The target is the flagellar protein FliJ from a Latescibacteria bacterium, and the sequence used here may be just one domain of it. The site is a helical surface rich in tyrosine, with acidic and basic side chains alongside. Every structure and every change in binding described here comes from computation, not from experiment.

Target sequence: MRAFRFKLERVLQVRRLQEDLQREAFWKAQRDLDDAKEYLRALQEEFVKYKELLRSRRSGEAEAHEVLSYERYLDYLHTAIERQRQVVDRLRAQLEEHRRALHEAVRKRQVLERLKERQEDAYRRYKNKVFQNFLDEVGSRTDLRREDICGM

Starting design, a minibinder of 70 residues: MAEELIREILAEFREALAREGGSLDPIEFFRRFMRILDEEGVGPEEREELFPEMLRLFFELRRRARRRRR

Structure prediction before any mutation:
Amino acid sequence: MRAFRFKLERVLQVRRLQEDLQREAFWKAQRDLDDAKEYLRALQEEFVKYKELLRSRRSGEAEAHEVLSYERYLDYLHTAIERQRQVVDRLRAQLEEHRRALHEAVRKRQVLERLKERQEDAYRRYKNKVFQNFLDEVGSRTDLRREDICGM
Amino acid sequence: MAEELIREILAEFREALAREGGSLDPIEFFRRFMRILDEEGVGPEEREELFPEMLRLFFELRRRARRRRR
């Protein structure tokens, strides 16, 4: 009696590899987004910090040139924050693209997994039927008798 | 051209971070960045294009320097 062989086994293995590659790409995209969000938060905290420092320096003994330096820095920092928001938005969109690609790769692999499982089950049922027919043939030659329901 | 200028500015920041033990304040980075751009004759529009990238790289360099201290 021959072992079960799935005709599409090579295609299934390729789809498993493709799923693994897409999973790695998704994880990288998630890390890139998380890093970008962390940097955006750091810039926003820096902006709040120096805005408060500027308020304190304006009311204190600070030189005009020092106050102007803080003001220029905050202006440039605001630009950096806006650009980092755009980076975060782009990376969020890229993450969604990778998520969709991973979901599609998973689905493609699952289709072949379910097909393989159905064929294995059908083969096992067929093999069991063949073996049961053999047992019935042997039983009829030896005139064996048994109750179909035990302990009724 | 922009790549060569970025390289020069990064070299300056690496040296400054090494000299000051990785504790260089971001506003000191800003002052040094503006000084270098003044010396190179970089216009205000180009500075606004360069600053976000340079600040990002500075934060990355400082983060790495602080991690090594811990």

The starting design meets the target mainly through its second and third helices. On helix 2, Ile27, Phe30 and Met34 cover a patch formed by the target's Tyr50, Tyr70, Tyr73 and Tyr76. On helix 3, Phe51 lies against the same patch, Glu49 pairs with target Arg83, and Leu55, Arg56 and Phe59 reach toward target Leu43 and Tyr39. Each candidate is made from the best design so far, called the template, and is compared with it.

The first candidate models Glu12Leu, which appears to impair binding to the target. Glu12 sits on the binder's helix 1 and has no lasting contact with FliJ, yet with leucine there the complex can no longer be placed with confidence. The contacts do not explain this, although losing a charged residue could affect the binder's own fold. The starting design remains the template.

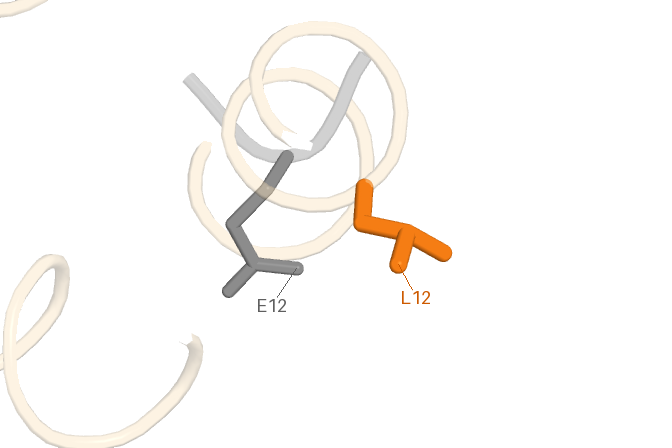
Glu12Leu, with no target residue near enough to draw; in the close-ups the old side chain is gray, the new one orange and target residues blue. Only one of the repeated predictions is pictured each time, with dashes for its possible hydrogen bonds; the text follows the consensus of the predictions, so the two can differ.

In the variant carrying Ile27Gln and Met34Gln, the predicted interaction with the target is weakened. In the template, Ile27 rests against target Tyr50, Tyr70 and Tyr73, and Met34 against Tyr76. With a polar amide at both helix 2 positions, no reliable binding mode emerges. Less nonpolar surface against the rings is a possible cause, but the two mutations cannot be judged separately. Neither is kept.

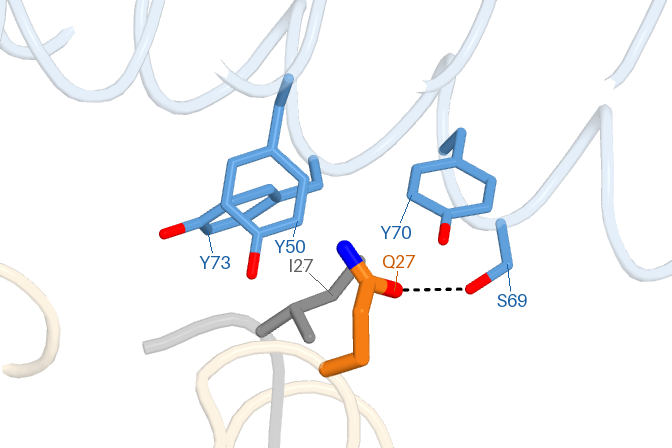
Ile27Gln beside target Tyr50, Ser69, Tyr70 and Tyr73.

Following Glu48Arg and Phe51Ala, both on helix 3, the binder is predicted to bind more strongly. Glu48 only grazes target Tyr76, Thr79 and Arg83, and the arginine replacing it finds no stable partner. Phe51 spans target Tyr73, Tyr76 and Ala80, whereas the much smaller alanine touches only Tyr76.

Contacts also shift around the start of the binder's helix 2. Pro26 leaves target Glu46 for Tyr50 and Tyr73, Ile27 trades Tyr70 for Ser69, and Asp25 gives up its hydrogen bond to Tyr50. Removing a bulky ring may let the helices settle differently against the target, though the gain belongs to the pair of mutations. Both are carried forward in the new template.

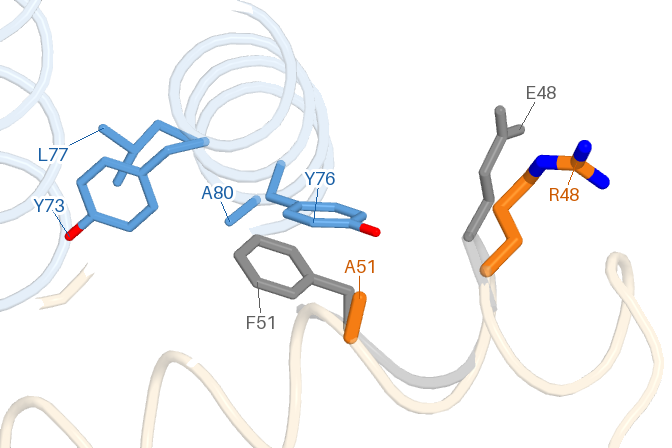
Phe51Ala and Glu48Arg, with target Tyr73, Tyr76, Leu77 and Ala80.

Ile27Val, computed against this template, is strongly negative for binding. The binder's isoleucine lies among target Tyr50, Ser69 and Tyr73. Valine keeps the branched, nonpolar character and is just one carbon smaller, yet the model no longer settles on a binding position. In this template, the isoleucine's extra reach may help hold the end of helix 2 in place. The mutation is dropped.

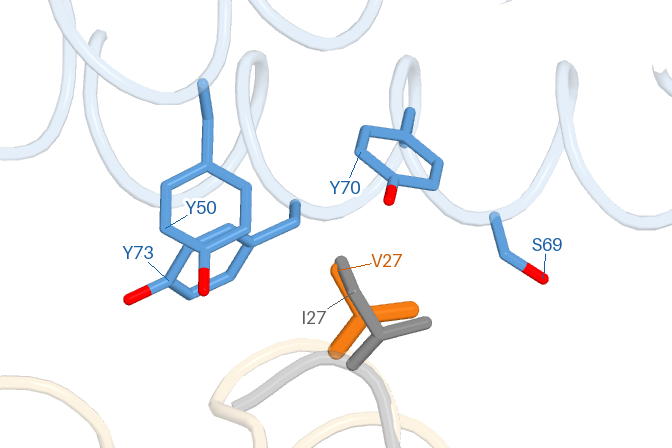
Ile27Val laid onto the template's pose, with target Tyr50, Ser69, Tyr70 and Tyr73.

For the Phe59His mutant, predicted binding is greatly diminished. In the current template, Phe59 on helix 3 fits among target Tyr39, Ala42, Leu43, Glu46 and Leu77, a largely nonpolar setting. Histidine preserves a flat ring, but it is smaller and has nitrogens that need hydrogen-bonding partners. The variant has no dependable docked structure, which suggests that this spot needs a hydrophobic ring. Phe59 stays.

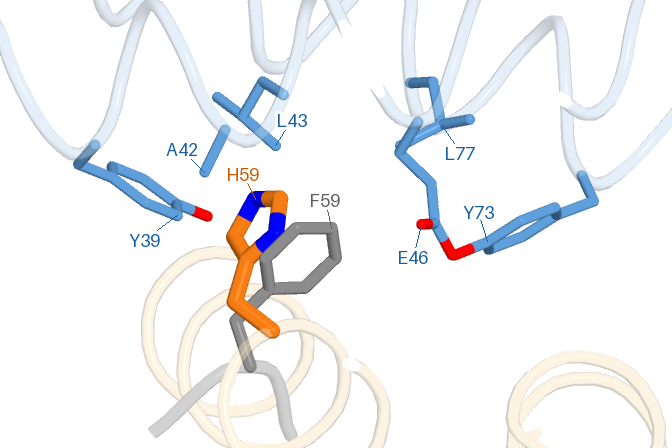
Phe59His laid onto the template's pose, with target Tyr39, Ala42, Leu43, Glu46, Tyr73 and Leu77.

The next candidate models Phe30Met with Arg62Gly, and it appears to impair binding severely. The template's Phe30 presses against target Tyr73 and Tyr76, while its Arg62, on helix 3, forms a salt bridge with target Glu46. Methionine replaces a rigid ring with a flexible chain, and glycine removes the charge and tends to destabilize a helix. Either could explain why the complex becomes uncertain, and both are discarded.

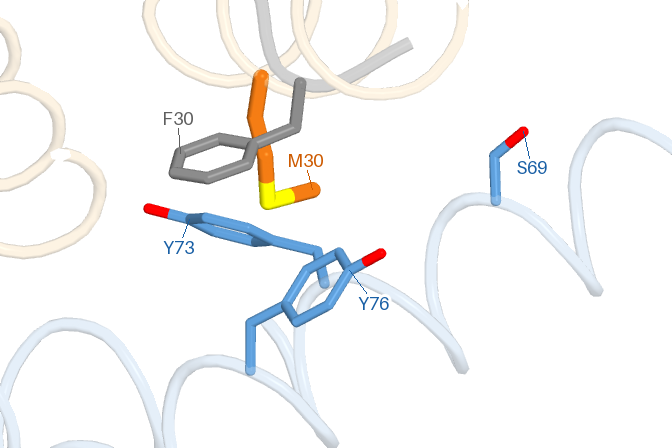
Phe30Met laid onto the template's pose, with target Ser69, Tyr73 and Tyr76.

In the Ile27Phe variant, the modeled interaction is sharply weakened. An aromatic side chain might seem a natural partner for target Tyr50 and Tyr73, but the isoleucine's contacts with them and with Ser69 give way to a complex that cannot be modeled reliably. The ring is probably too large or the wrong shape for the space. Since valine also fares badly in this template, hydrophobicity alone does not seem sufficient, and Ile27 is retained.

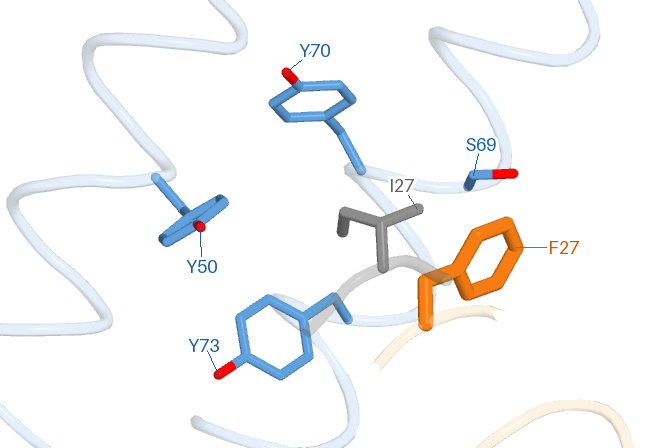
Ile27Phe laid onto the template's pose, with target Tyr50, Ser69, Tyr70 and Tyr73.

Following Glu49Met, the binder is expected to bind more weakly. In this template, Glu49 on helix 3 only brushes target Arg83, and with methionine the binder's placement becomes doubtful. So faint a contact hardly accounts for the result. One possibility is that the negative charge helps near the arginine even without a steady salt bridge. The template is unchanged.

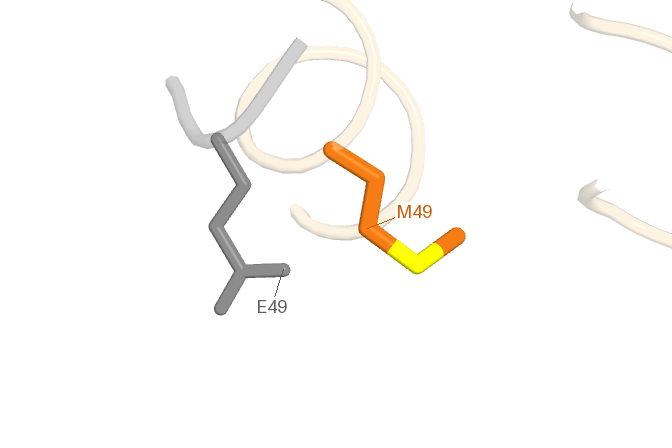
Glu49Met laid onto the template's pose, with no target residue close enough to draw.

The combination of Ile27Asn and Pro52Gln is computed to be strongly negative for binding. Asparagine puts a short polar group where isoleucine meets target Tyr50, Ser69 and Tyr73. Glutamine replaces a compact helix 3 proline that leans on target Arg83, and it may also alter the local backbone. No trustworthy complex results. The earlier losses at position 27 make asparagine a suspect, but its share is not isolated, and neither mutation is kept.

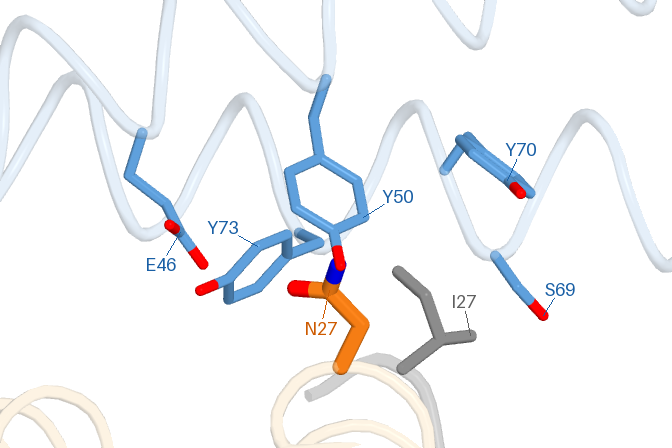
Ile27Asn laid onto the template's pose, with target Glu46, Tyr50, Ser69, Tyr70 and Tyr73.

For the Met34Asp mutant, predicted binding is enhanced. The binder's methionine offers only nonpolar contact with target Tyr76. Aspartate still lies against that residue, and it adds a hydrogen bond to it and a salt bridge with target Arg72. A short carboxylate suits this spot, where a tyrosine hydroxyl and a positive charge are both within reach, and these bonds probably drive the gain.

Elsewhere, the binder's Ile27 regains target Tyr70 and its Phe33 comes onto Tyr76. The binder's Arg47 also ends up near target Arg72, a potentially repulsive pairing that the aspartate may partly offset. Met34Asp joins the template.

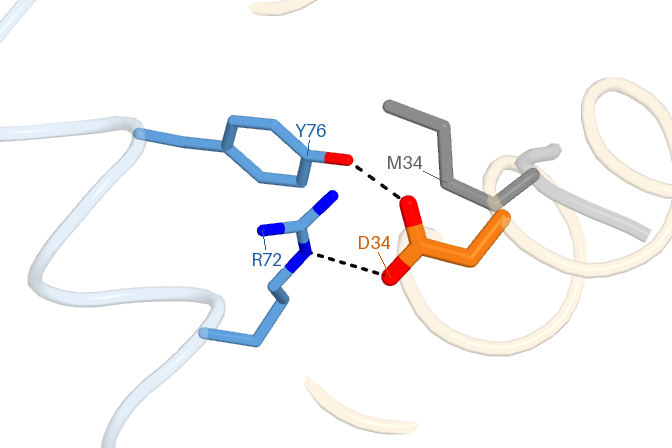
Met34Asp with target Arg72 and Tyr76.

What is modeled next is Ile27His with Asp34Val, and it appears to impair binding greatly. Histidine brings a polar ring to the space that isoleucine fills among target Tyr50, Ser69, Tyr70 and Tyr73. Valine can supply neither the salt bridge to target Arg72 nor the hydrogen bond to Tyr76. The binder has no convincing position on the target, and either change could be responsible. Both are set aside.

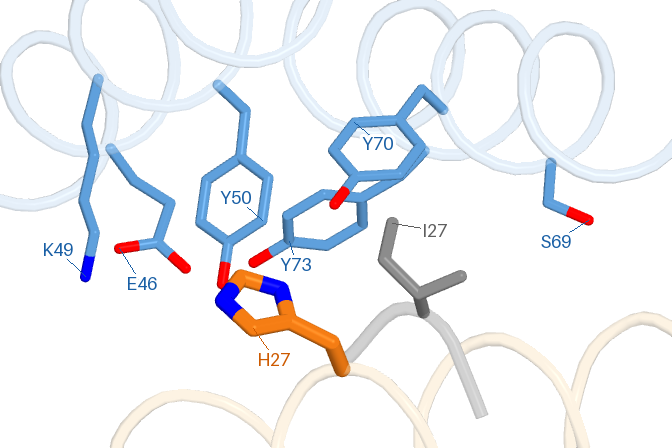
Ile27His laid onto the template's pose, with target Glu46, Lys49, Tyr50, Ser69, Tyr70 and Tyr73.

In the Phe30Leu variant, the predicted interaction is much weakened. The binder's phenylalanine bridges target Tyr73 and Tyr76, but leucine reaches only Tyr73. The neighboring Phe33 and Asp34 also lose their close packing with Tyr76. A new salt bridge from the binder's Arg63 to target Glu38 does not compensate, nor does the separation of its Arg47 from target Arg72. The broad ring seems to seat this part of helix 2 against Tyr76, a reading consistent with the earlier methionine candidate. Phe30 stays.

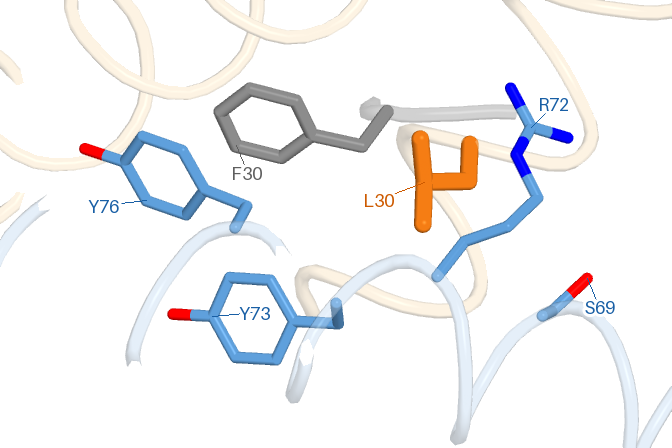
Phe30Leu with target Ser69, Arg72, Tyr73 and Tyr76.

Following Leu57Arg and Arg63Lys, the binder is predicted to bind more strongly. Both positions are on helix 3, and neither has a steady partner on FliJ in the template. Arg57 remains out of contact, and Lys63 makes only a glancing approach to target Glu38. The contacts therefore say little about the gain, which could reflect the binder's own surface or helix stability and cannot be assigned to either mutation. Both enter the template.

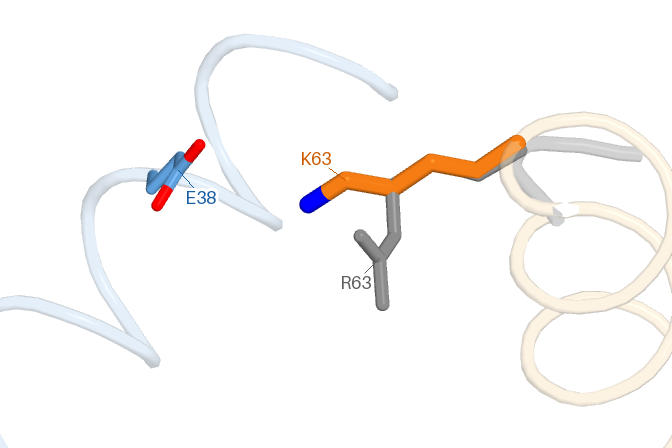
Arg63Lys with target Glu38.

Pro26Gln with Ile27Val, computed against the updated template, is negative for binding. Glutamine keeps the proline's contacts with target Tyr50 and Tyr73 and adds a hydrogen bond to Tyr50. Valine touches the same target residues as isoleucine, while the binder's Arg47 slips off target Tyr76. The extra hydrogen bond thus brings no net benefit. The loss may come from a looser fit or from removing a proline well suited to the start of a helix. The pair is not adopted.

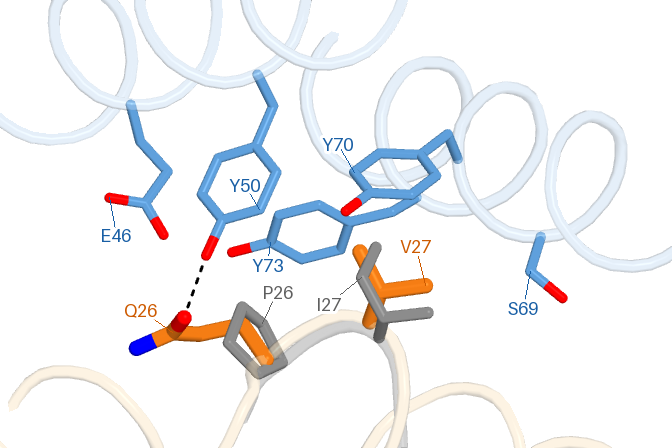
Ile27Val and Pro26Gln, with target Glu46, Tyr50, Ser69, Tyr70 and Tyr73.

For the Arg62Tyr mutant, modeled binding is diminished. The binder's arginine forms a salt bridge with target Glu46, whereas tyrosine makes no sustained contact. The binder's Phe59 also loses target Ala42 and its Arg47 loses Tyr76, although Pro52 picks up Thr79. The charge pair probably helps secure this part of helix 3, which also fits the earlier result involving glycine. Arg62 is retained.

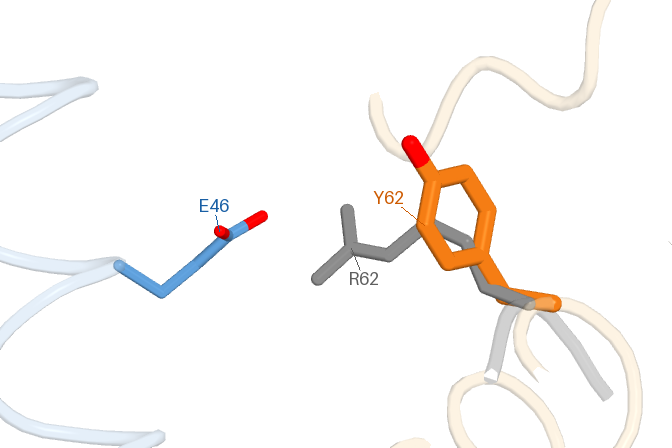
Arg62Tyr with target Glu46.

Another candidate models Ile27Val with Arg47Thr, and it appears to leave binding about the same. Valine holds on to target Tyr50, Ser69 and Tyr70 but loses Tyr73. Threonine, on helix 3, keeps the arginine's contact with target Tyr76 without putting a positive charge beside Arg72. The binder's Ala51, Met54 and Leu55 gain contacts with target Thr79, Tyr76 and Ala80, respectively, while Phe33 loses Tyr76 and Glu49 loses its salt bridge to Arg83.

Relief of repulsion may balance a cost from valine, but neither mutation is tested alone in this template. Valine's effect evidently depends on the surrounding sequence. With no clear gain, the template stands.

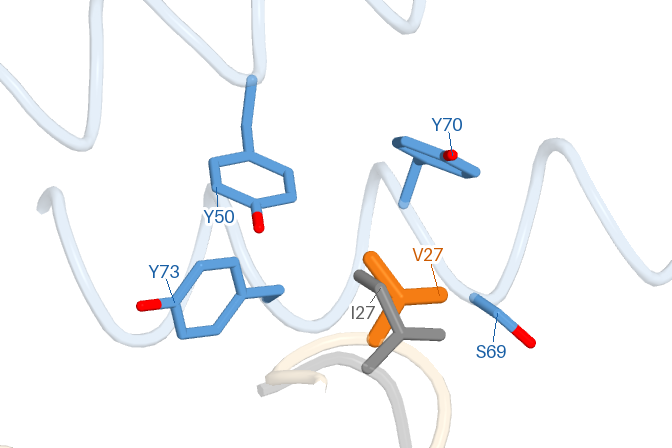
Ile27Val with target Tyr50, Ser69, Tyr70 and Tyr73.

The best design overall carries Met34Asp, Glu48Arg, Phe51Ala, Leu57Arg and Arg63Lys. It is predicted to bind far better than the starting design, and its interface is modeled with confidence.

Final design: MAEELIREILAEFREALAREGGSLDPIEFFRRFDRILDEEGVGPEERRELAPEMLRRFFELRKRARRRRR

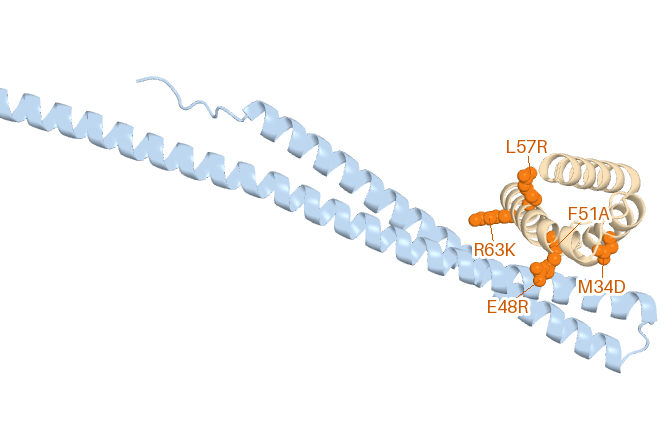
The final complex, with the target pale blue, the binder pale orange and side chains that differ from the start shown as orange spheres.

On this target, the predictions favor well-fitted nonpolar side chains over the tyrosines, with complementary charges around them. The clearest preferences are for the binder's Phe30 across target Tyr73 and Tyr76, its Phe59 in the pocket by Tyr39, Leu43 and Leu77, and its Ile27 among Tyr50, Ser69, Tyr70 and Tyr73. Pro26 and Leu55 extend that packing, and Arg56 hydrogen-bonds to target Tyr39 and Gln84. Binder position 51 can be as small as alanine, at least alongside Arg48. Among the charges, the predictions favor Asp34 facing target Arg72 and Tyr76, Arg62 facing Glu46, and Glu49 near Arg83.

They argue against leucine at binder position 30, histidine at 59 and bulky rings at 27, where polar replacements also appear only in losing candidates and valine is at best tolerated. Removing the charges at 49 and 62 is likewise disfavored. The binder's Arg47 and Arg48 still sit near target Arg72 and Arg83, and no candidate shows that relieving those like-charge pairings improves predicted binding. Positions outside the interface also deserve care, since mutations there move the predictions in both directions.